The target was a DUF5680 domain-containing protein from the Patescibacteria group.

Target sequence: MELDALRQFILGASRATYASGDASIKERQPDNSTTIRFEQGEFRYHDNYFGGEPYGGREVVFHNDKPVWMMVYYGLVDAGVPKQDVYPFLMESLSQATLDMPYRGPADYRRGDYRYENLLEGDLDSFSGIEKIFRDKECIYEARYMGGLIDQ

Starting minibinder sequence: SEEEREELRQTINVLESAEHMIENAGFNAGFYYNFFEEYLPDVENPAIDALKERLKEIRGEGELTEEQKAELIEMIQAIMEDIRARL

Modelled complex:
């Protein structure tokens, strides 16, 4: 498996699942989680998560039906902040993802009084990070994530 | 009411995010339809209804054309201008 191909697939999966607008790709499970699936070529993507606010879950990528990569995540909005002040800007920020950081947003992104920050340690093979959104100087959102290659 | 003003401010915030994503990301109309259904407050606004209906009409057509992007941005900007005048 080529790491460049994996990066391209992860970015493509993020785009396809967000950009499709097809609610039918989301499947509610009996445990009240939601799954999202995507396939292209030799790769398959499976995301399973709970909640909307706070939220947490995990993504797994399969290559030729073997799991090869995963990421776990948990995010929340600061107490007393309406989620409508946060999640639209979060989605806007995540839409700026590039091949360098294909599974969260860019290292830094700003619009008006809002700033998105993503502090990543490591790379695709083994990583952890924290993303935050600030309104002016106040942190109103935080998510933590980690992941890497599986059985490589 | 103050509650109604807050809903209008939230509406502007959601519309600004959508405007920016339409300008800079490659999402289709279905994404924006679902985005508005999830995050827009339930305010009575015929222009918002028209925007949602337009998104429904084109959501099966694949990527937004440049003409469609300009149309949607113009609709969003007009809605935001009207709402800001009420605040």
């Amino acid at each position: 498996m080529e790491l460049d191909a994996l990066r391209q697939f992860i970015l493509g999966a993020s785009r396809a699942t967000y950009a499709s607008g097809d609610a039918s790709i989301k499947e509610r499970q009996p445990d009240n989680s939601t799954t999202i699936r995507f396939e292209q070529g030799e790769f398959r993507y499976h995301d399973n998560y709970f909640g909307g606010e706070p939220y947490g879950g995990r993504e797994v990528v399969f290559h030729n039906d073997k799991p090869v990569w995963m990421m776990v995540y948990y995010g929340l909005v600061d107490a007393g902040v309406p989620k409508q002040d946060v999640y639209p800007f979060l989605m806007e920020s995540l839409s700026q993802a590039t091949l360098d950081m294909p599974y969260r947003g860019p290292a830094d992104y700003r619009r008006g009084d809002y700033r998105y920050e993503n502090l990543l340690e490591g790379d695709l093979d083994s990583f952890s990070g924290i993303e935050k959104i600030f309104r002016d100087k106040e942190c109103i959102y935080e998510a933590r994530y980690m992941g890497g290659l599986i059985d490589q | 009411s103050e509650e109604e003003r807050e809903e209008l401010r939230q509406t502007i915030n959601v519309l600004e995010s959508a405007e920016h994503m339409i300008e800079n990301a490659g999402f289709n109309a279905g994404f924006y339809y679902n985005f508005f259904e999830e995050y827009l407050p339930d305010v009575e606004n015929p222009a918002i209804d028209a925007l949602k209906e337009r998104l429904k009409e084109i959501r099966g057509e694949g990527e937004l054309t440049e003409e469609q992007k300009a149309e949607l941005i113009e609709m969003i900007q007009a809605i935001m201008e009207d709402i800001r005048a009420r605040l």

All structures and outcomes here were computed rather than measured, with each effect judged by comparing predicted interfaces.

## Trial 1: position 31

Glutamate in place of the binder's Phe31 was predicted to impair binding, so the starting design remained the running best. From helix 2, the phenylalanine had rested against target Tyr18 and Met91, whereas glutamate lay against target Ser20. The neighboring binder loop also lost contacts with target Tyr18 and Ala19. A negative charge probably suited this largely nonpolar patch poorly.

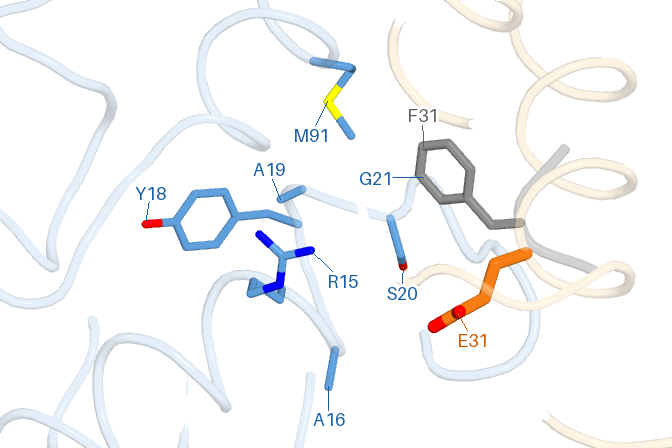
Glutamate (orange) in place of binder Phe31 (gray), with target residues including Tyr18, Ser20 and Met91 in blue. The close-ups each come from a single predicted structure, whose polar contacts are dashed; the discussion ignores those that don't recur across predictions.

## Trial 2: position 39

Aspartate in place of Tyr39, also in the binder's helix 2, was predicted to impair binding and was discarded. Tyrosine had spanned target Tyr87, Pro88 and Met91, but aspartate reached only Pro88. A salt bridge that appeared between binder Glu38 and target Lys26 apparently could not make up for the lost hydrophobic cover.

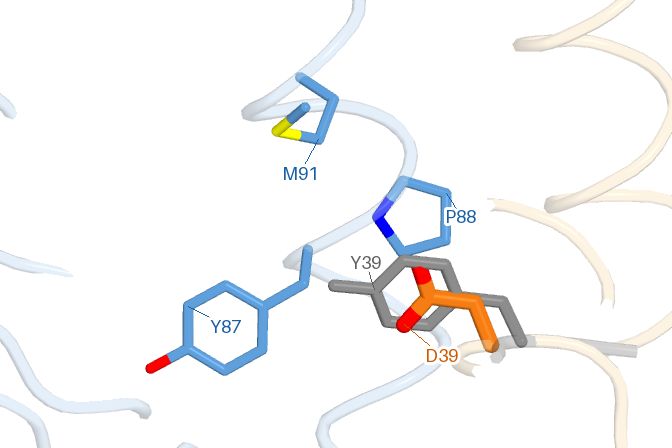
Aspartate in place of binder Tyr39, with target Tyr87, Pro88 and Met91.

## Trial 3: position 25

With serine in place of the binder's Ala25, predicted binding was essentially unchanged, and alanine stayed. Either loop residue only grazed target Ser95, so the added hydroxyl seemed to have little to offer. Binder His20 lost its hydrogen bond to target Tyr109 at no evident cost.

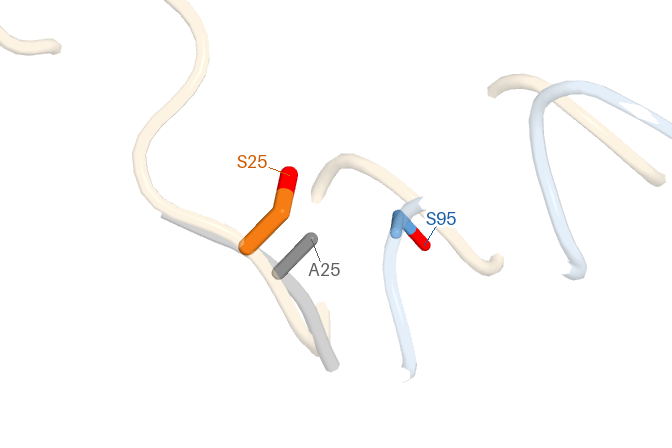
Serine in place of binder Ala25, with target Ser95.

## Trial 4: positions 27 and 28

Isoleucine in place of Phe27 and histidine in place of Asn28, both in that binder loop, left predicted binding about level and were not kept. Phenylalanine had touched target Tyr18, Ala19 and Ser95, while isoleucine retained only Ala19. Histidine gave up asparagine's hydrogen bond to the backbone of target Ala19. New contacts from binder Asn13 and Glu16 to target Arg111 may have offset these losses.

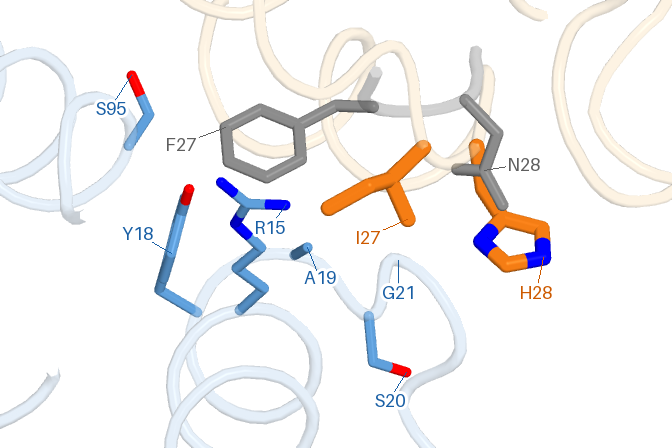
Isoleucine and histidine in place of binder Phe27 and Asn28, with target Tyr18, Ala19, Ser20 and Ser95.

## Trial 5: positions 17 and 31

Together, lysine in place of the binder's Ser17 and isoleucine in place of its Phe31 were predicted to impair binding severely, and both were dropped. Ser17, in helix 1, had sat against target Pro88 and hydrogen-bonded to target Glu92 and Arg111. A long, positive side chain might fit badly there, but the variant could not be placed reliably on the target, and neither change could be blamed alone.

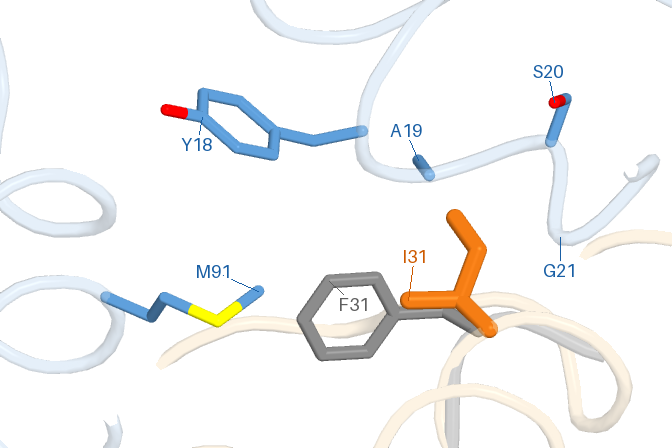
Isoleucine in place of binder Phe31, overlaid on the earlier design's pose, with target Tyr18 and Met91.

## Trial 6: position 21

Lysine in place of the binder's Met21 was predicted to impair binding greatly, leaving the running best as it was. Methionine had nestled against target Met91 and Glu92 from helix 1. No trustworthy arrangement of the complex emerged with lysine, plausibly because a charged group is costly to bury where a nonpolar one had fitted.

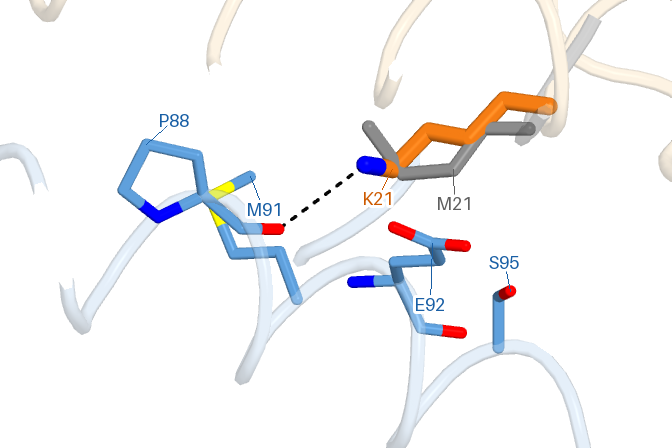
Lysine in place of binder Met21, with target Pro88, Met91, Glu92 and Ser95.

## Trial 7: positions 13 and 26

Lysine in place of Asn13 in the binder's helix 1, with alanine in place of Gly26 in its loop, was predicted to impair binding sharply. Neither was kept. Asparagine's hydrogen bond to the backbone of target Gln84 gave way to a salt bridge with target Asp85, but the lysine also approached the positive target Arg135. Alanine lost glycine's faint contact with target Ala19. Charge repulsion, reduced loop flexibility or both could have been responsible.

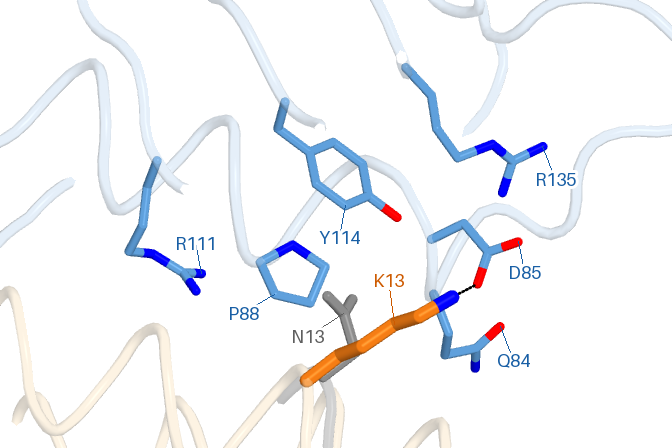
Lysine in place of binder Asn13, with target Gln84, Asp85 and Arg135.

## Trial 8: positions 20 and 28

Asparagine in place of the binder's His20 and proline in place of its Asn28 were predicted to improve binding, and this variant became the running best. In helix 1, histidine had leaned on target Glu92 and Tyr109 and hydrogen-bonded to the latter; asparagine instead both touched and hydrogen-bonded to Glu92. In the loop, proline traded a hydrogen bond to the backbone of target Ala19 for packing against that residue.

The new hydrogen bond or a stiffer loop might have explained the gain, but the changes were never separated. Binder Asn13 and Glu16 also gained contacts with target Arg111, as they had in trial 4 without net benefit.

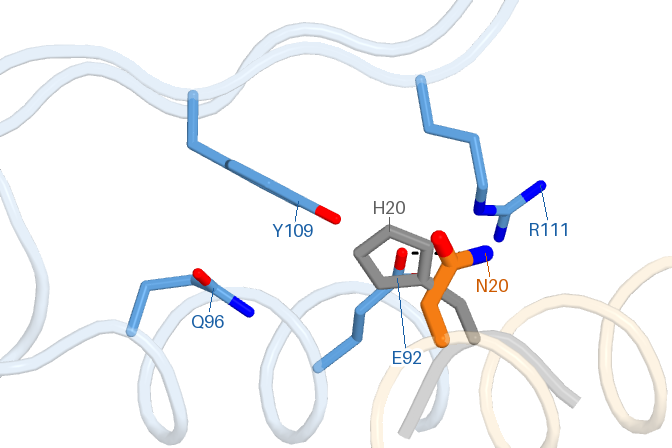
Asparagine in place of binder His20, with target Glu92, Tyr109 and Arg111.

## Trial 9: position 10

In the binder's helix 1, glutamate in place of Gln10 was predicted to impair binding relative to the new running best, and was set aside. Glutamine had only brushed target Pro82 and Asp85. Glutamate, nearly identical in shape, put a negative charge beside that aspartate, making repulsion the likely cause.

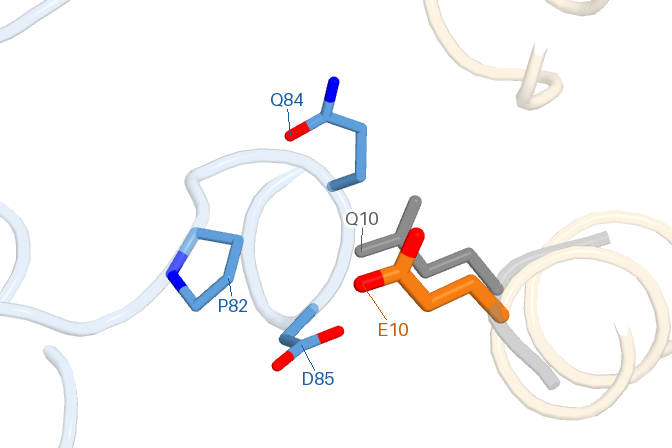
Glutamate in place of binder Gln10, with target Pro82, Gln84 and Asp85.

## Trial 10: position 13

Glutamine in place of the binder's Asn13 made no appreciable difference to predicted binding, and asparagine stayed. The longer amide still lay against target Tyr114 but lost the hydrogen bonds to target Arg111 and the Gln84 backbone. Those bonds therefore appeared dispensable.

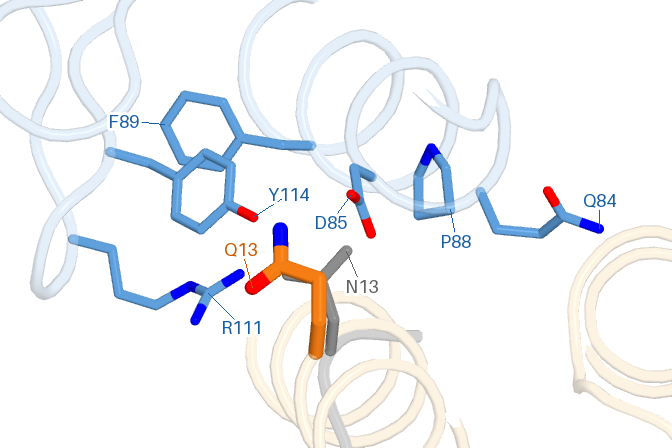
Glutamine in place of binder Asn13, with target Gln84, Arg111 and Tyr114.

## Trial 11: positions 6 and 78

When the binder carried lysine in place of Glu6 and serine in place of Ala78, predicted binding hardly moved, and neither change was retained. Glu6, in helix 1, had lain near the similarly charged target Asp85. Lysine removed that pairing without finding a steady partner, while binder Gln10 gained a hydrogen bond to the aspartate. Position 78, in helix 4, had no lasting target contact either way. The contacts did not explain the lack of benefit.

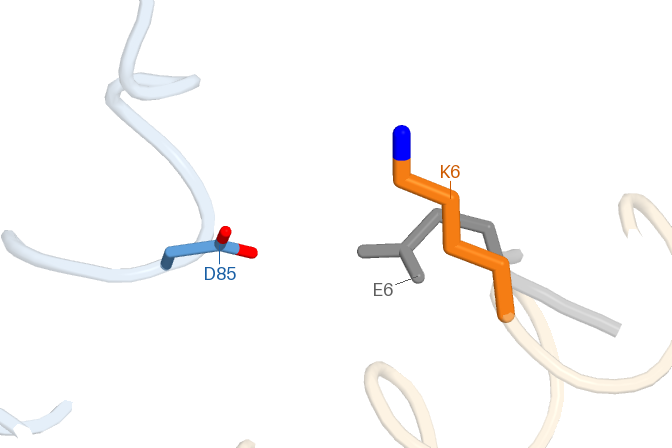
Lysine in place of binder Glu6, with target Asp85.

## Trial 12: position 35

Tryptophan in place of Phe35, in the binder's helix 2, was predicted to impair binding severely and was rejected. Both rings pressed against target Pro88 and Met91, but with tryptophan present, binder Tyr39 no longer reached Met91. The bulkier ring may have crowded a closely fitted surface, although the contacts alone did not account for so large an effect.

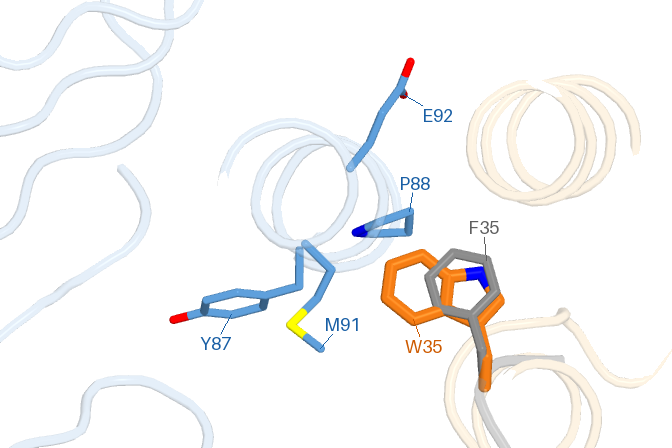
Tryptophan in place of binder Phe35, with target Tyr87, Pro88 and Met91.

## Trial 13: positions 16 and 63

Aspartate in place of the binder's Glu16, combined with phenylalanine in place of its Glu63, was predicted to impair binding, so the running best stood. In helix 1, aspartate preserved glutamate's packing and salt bridge with target Arg111. Loop position 63 made no consistent contact with the target before or after. The contacts thus revealed neither a cause nor which change mattered.

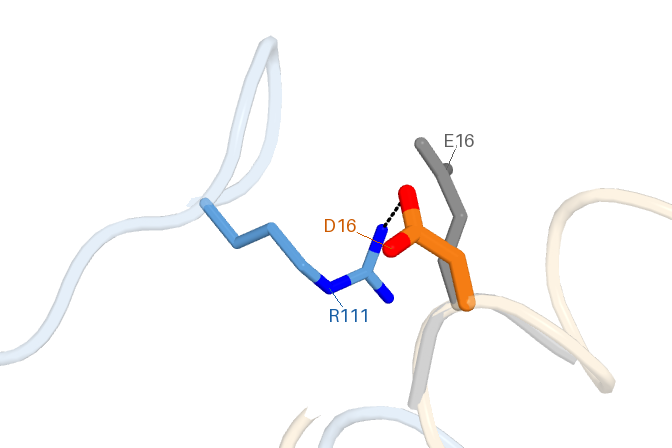
Aspartate in place of binder Glu16, with target Arg111.

## Trial 14: position 10

Arginine in place of the binder's Gln10 was predicted to improve binding, and it joined Asn20 and Pro28 in the running best. Where glutamine had scarcely met the target, arginine lay along target Gln84 and formed a salt bridge with target Asp85. Binder Glu6 also ceased to sit close to that aspartate. Read alongside trial 9, this suggested that the site rewarded a complementary charge able to reach it.

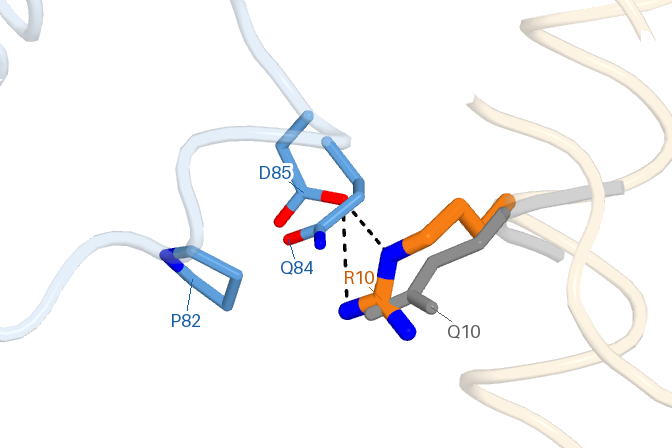
Arginine in place of binder Gln10, with target Pro82, Gln84 and Asp85.

## Trial 15: positions 31 and 35

Asparagine in place of the binder's Phe31 and leucine in place of its Phe35 left predicted binding much the same and were not adopted. Asparagine exchanged packing against target Tyr18 and Met91 for a hydrogen bond to the Tyr18 backbone. Leucine maintained the contacts with target Pro88 and Met91, though binder Tyr39 lost touch with Met91. Neither ring seemed essential in this combination, which pointed to glutamate's charge as the likelier problem in trial 1.

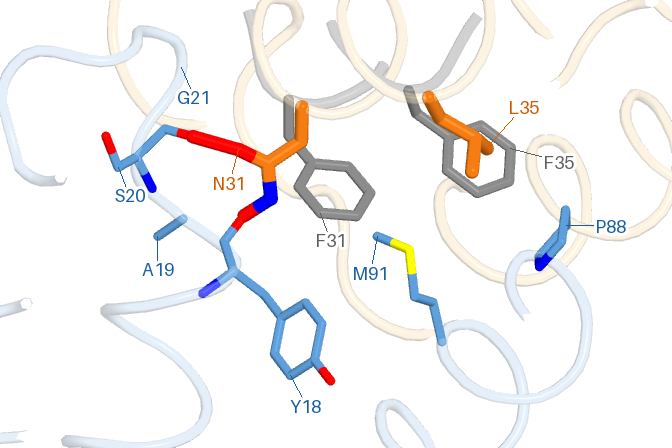
Asparagine and leucine in place of binder Phe31 and Phe35, with target Tyr18, Pro88 and Met91.

## Trial 16: positions 10 and 31

Lysine in place of the binder's Arg10, paired with leucine in place of its Phe31, was predicted to impair binding, and both were discarded. Lysine lost the salt bridge to target Asp85 and the contact with target Gln84. Leucine still met target Tyr18 but not Met91, and binder Asn13, Ser17 and Tyr39 lost contacts too. This trial alone could not divide the cost between the changes.

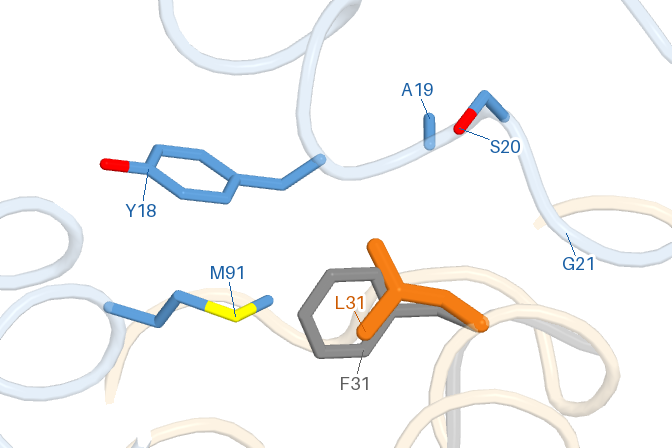
Leucine in place of binder Phe31, with target Tyr18 and Met91.

## Trial 17: position 10

On its own, lysine in place of the binder's Arg10 was predicted to impair binding, so arginine stayed. Lysine merely skimmed target Pro82 and Asp85 and formed no salt bridge. Positive charge was apparently insufficient without arginine's longer reach and broad guanidinium group. This change could also have accounted for trial 16 without any harm from leucine.

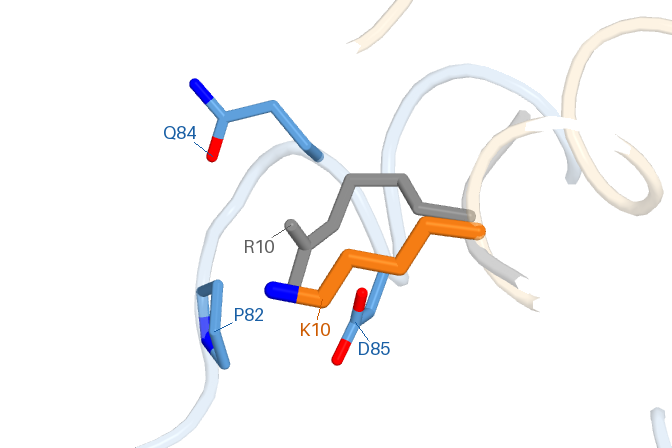
Lysine in place of binder Arg10, with target Pro82, Gln84 and Asp85.

## Trial 18: position 13

Tyrosine in place of the binder's Asn13 was predicted to impair binding and was not carried forward. It lost asparagine's hydrogen bond to target Arg111 but kept the contact with target Tyr114. It also hydrogen-bonded to the target backbone at Asp85, Val86 and Phe89 and pressed against Asp85, Pro88 and Phe89. Meanwhile, binder Val14 lost its packing against target Pro88, and binder Ser17 its hydrogen bond to that residue's backbone. The large ring may have gained its contacts at the expense of its neighbors' fit.

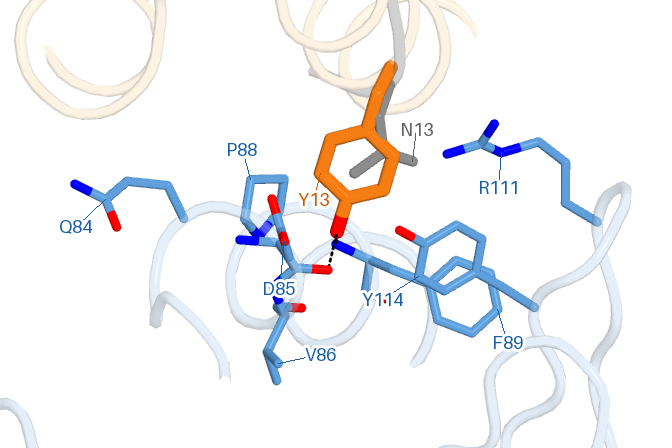
Tyrosine in place of binder Asn13, with target Asp85, Val86, Pro88, Phe89 and Tyr114.

## The final design and the target's preferences

The overall best design came from trial 14, with arginine in place of Gln10, asparagine in place of His20 and proline in place of Asn28. Together, these changes were predicted to improve binding greatly over the start, and the modelled interface was a confident one.

Final sequence: SEEEREELRRTINVLESAENMIENAGFPAGFYYNFFEEYLPDVENPAIDALKERLKEIRGEGELTEEQKAELIEMIQAIMEDIRARL

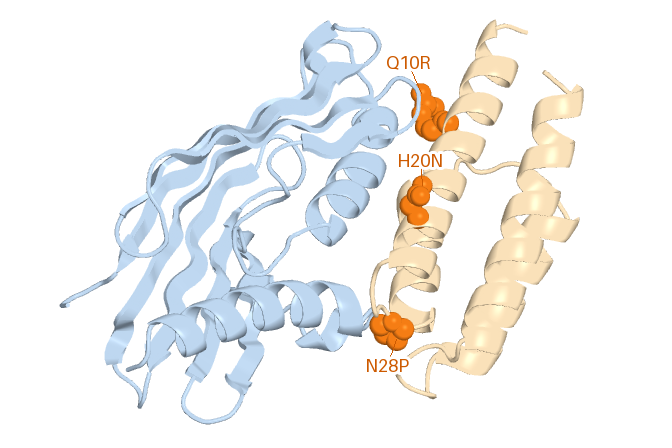
The final complex, with the target pale blue, the binder pale orange and the side chains that differ from the start as orange spheres.

The predictions favored a binder that covered target Tyr18, Pro88 and Met91 with hydrophobic side chains, supplied here by Met21, Phe27, Phe31, Phe35 and Tyr39. Some smaller, uncharged replacements were tolerated in pairs, including asparagine at position 31 with leucine at 35. Along binder helix 1, the preference was for specific polar partners: arginine at 10 for target Asp85, a modest amide at 13, and Glu16 and Ser17 left in place facing target Arg111. Binder Asn20, bonded to target Glu92, and binder Pro28, against target Ala19, were favored as a pair.

The predictions argued against lysine at binder position 21, acidic residues at 31 or 39, glutamate or lysine at 10, and the bulk of tyrosine at 13 or tryptophan at 35. Lysine at 13 or 17 also looked worth avoiding, though each was tried only alongside another change.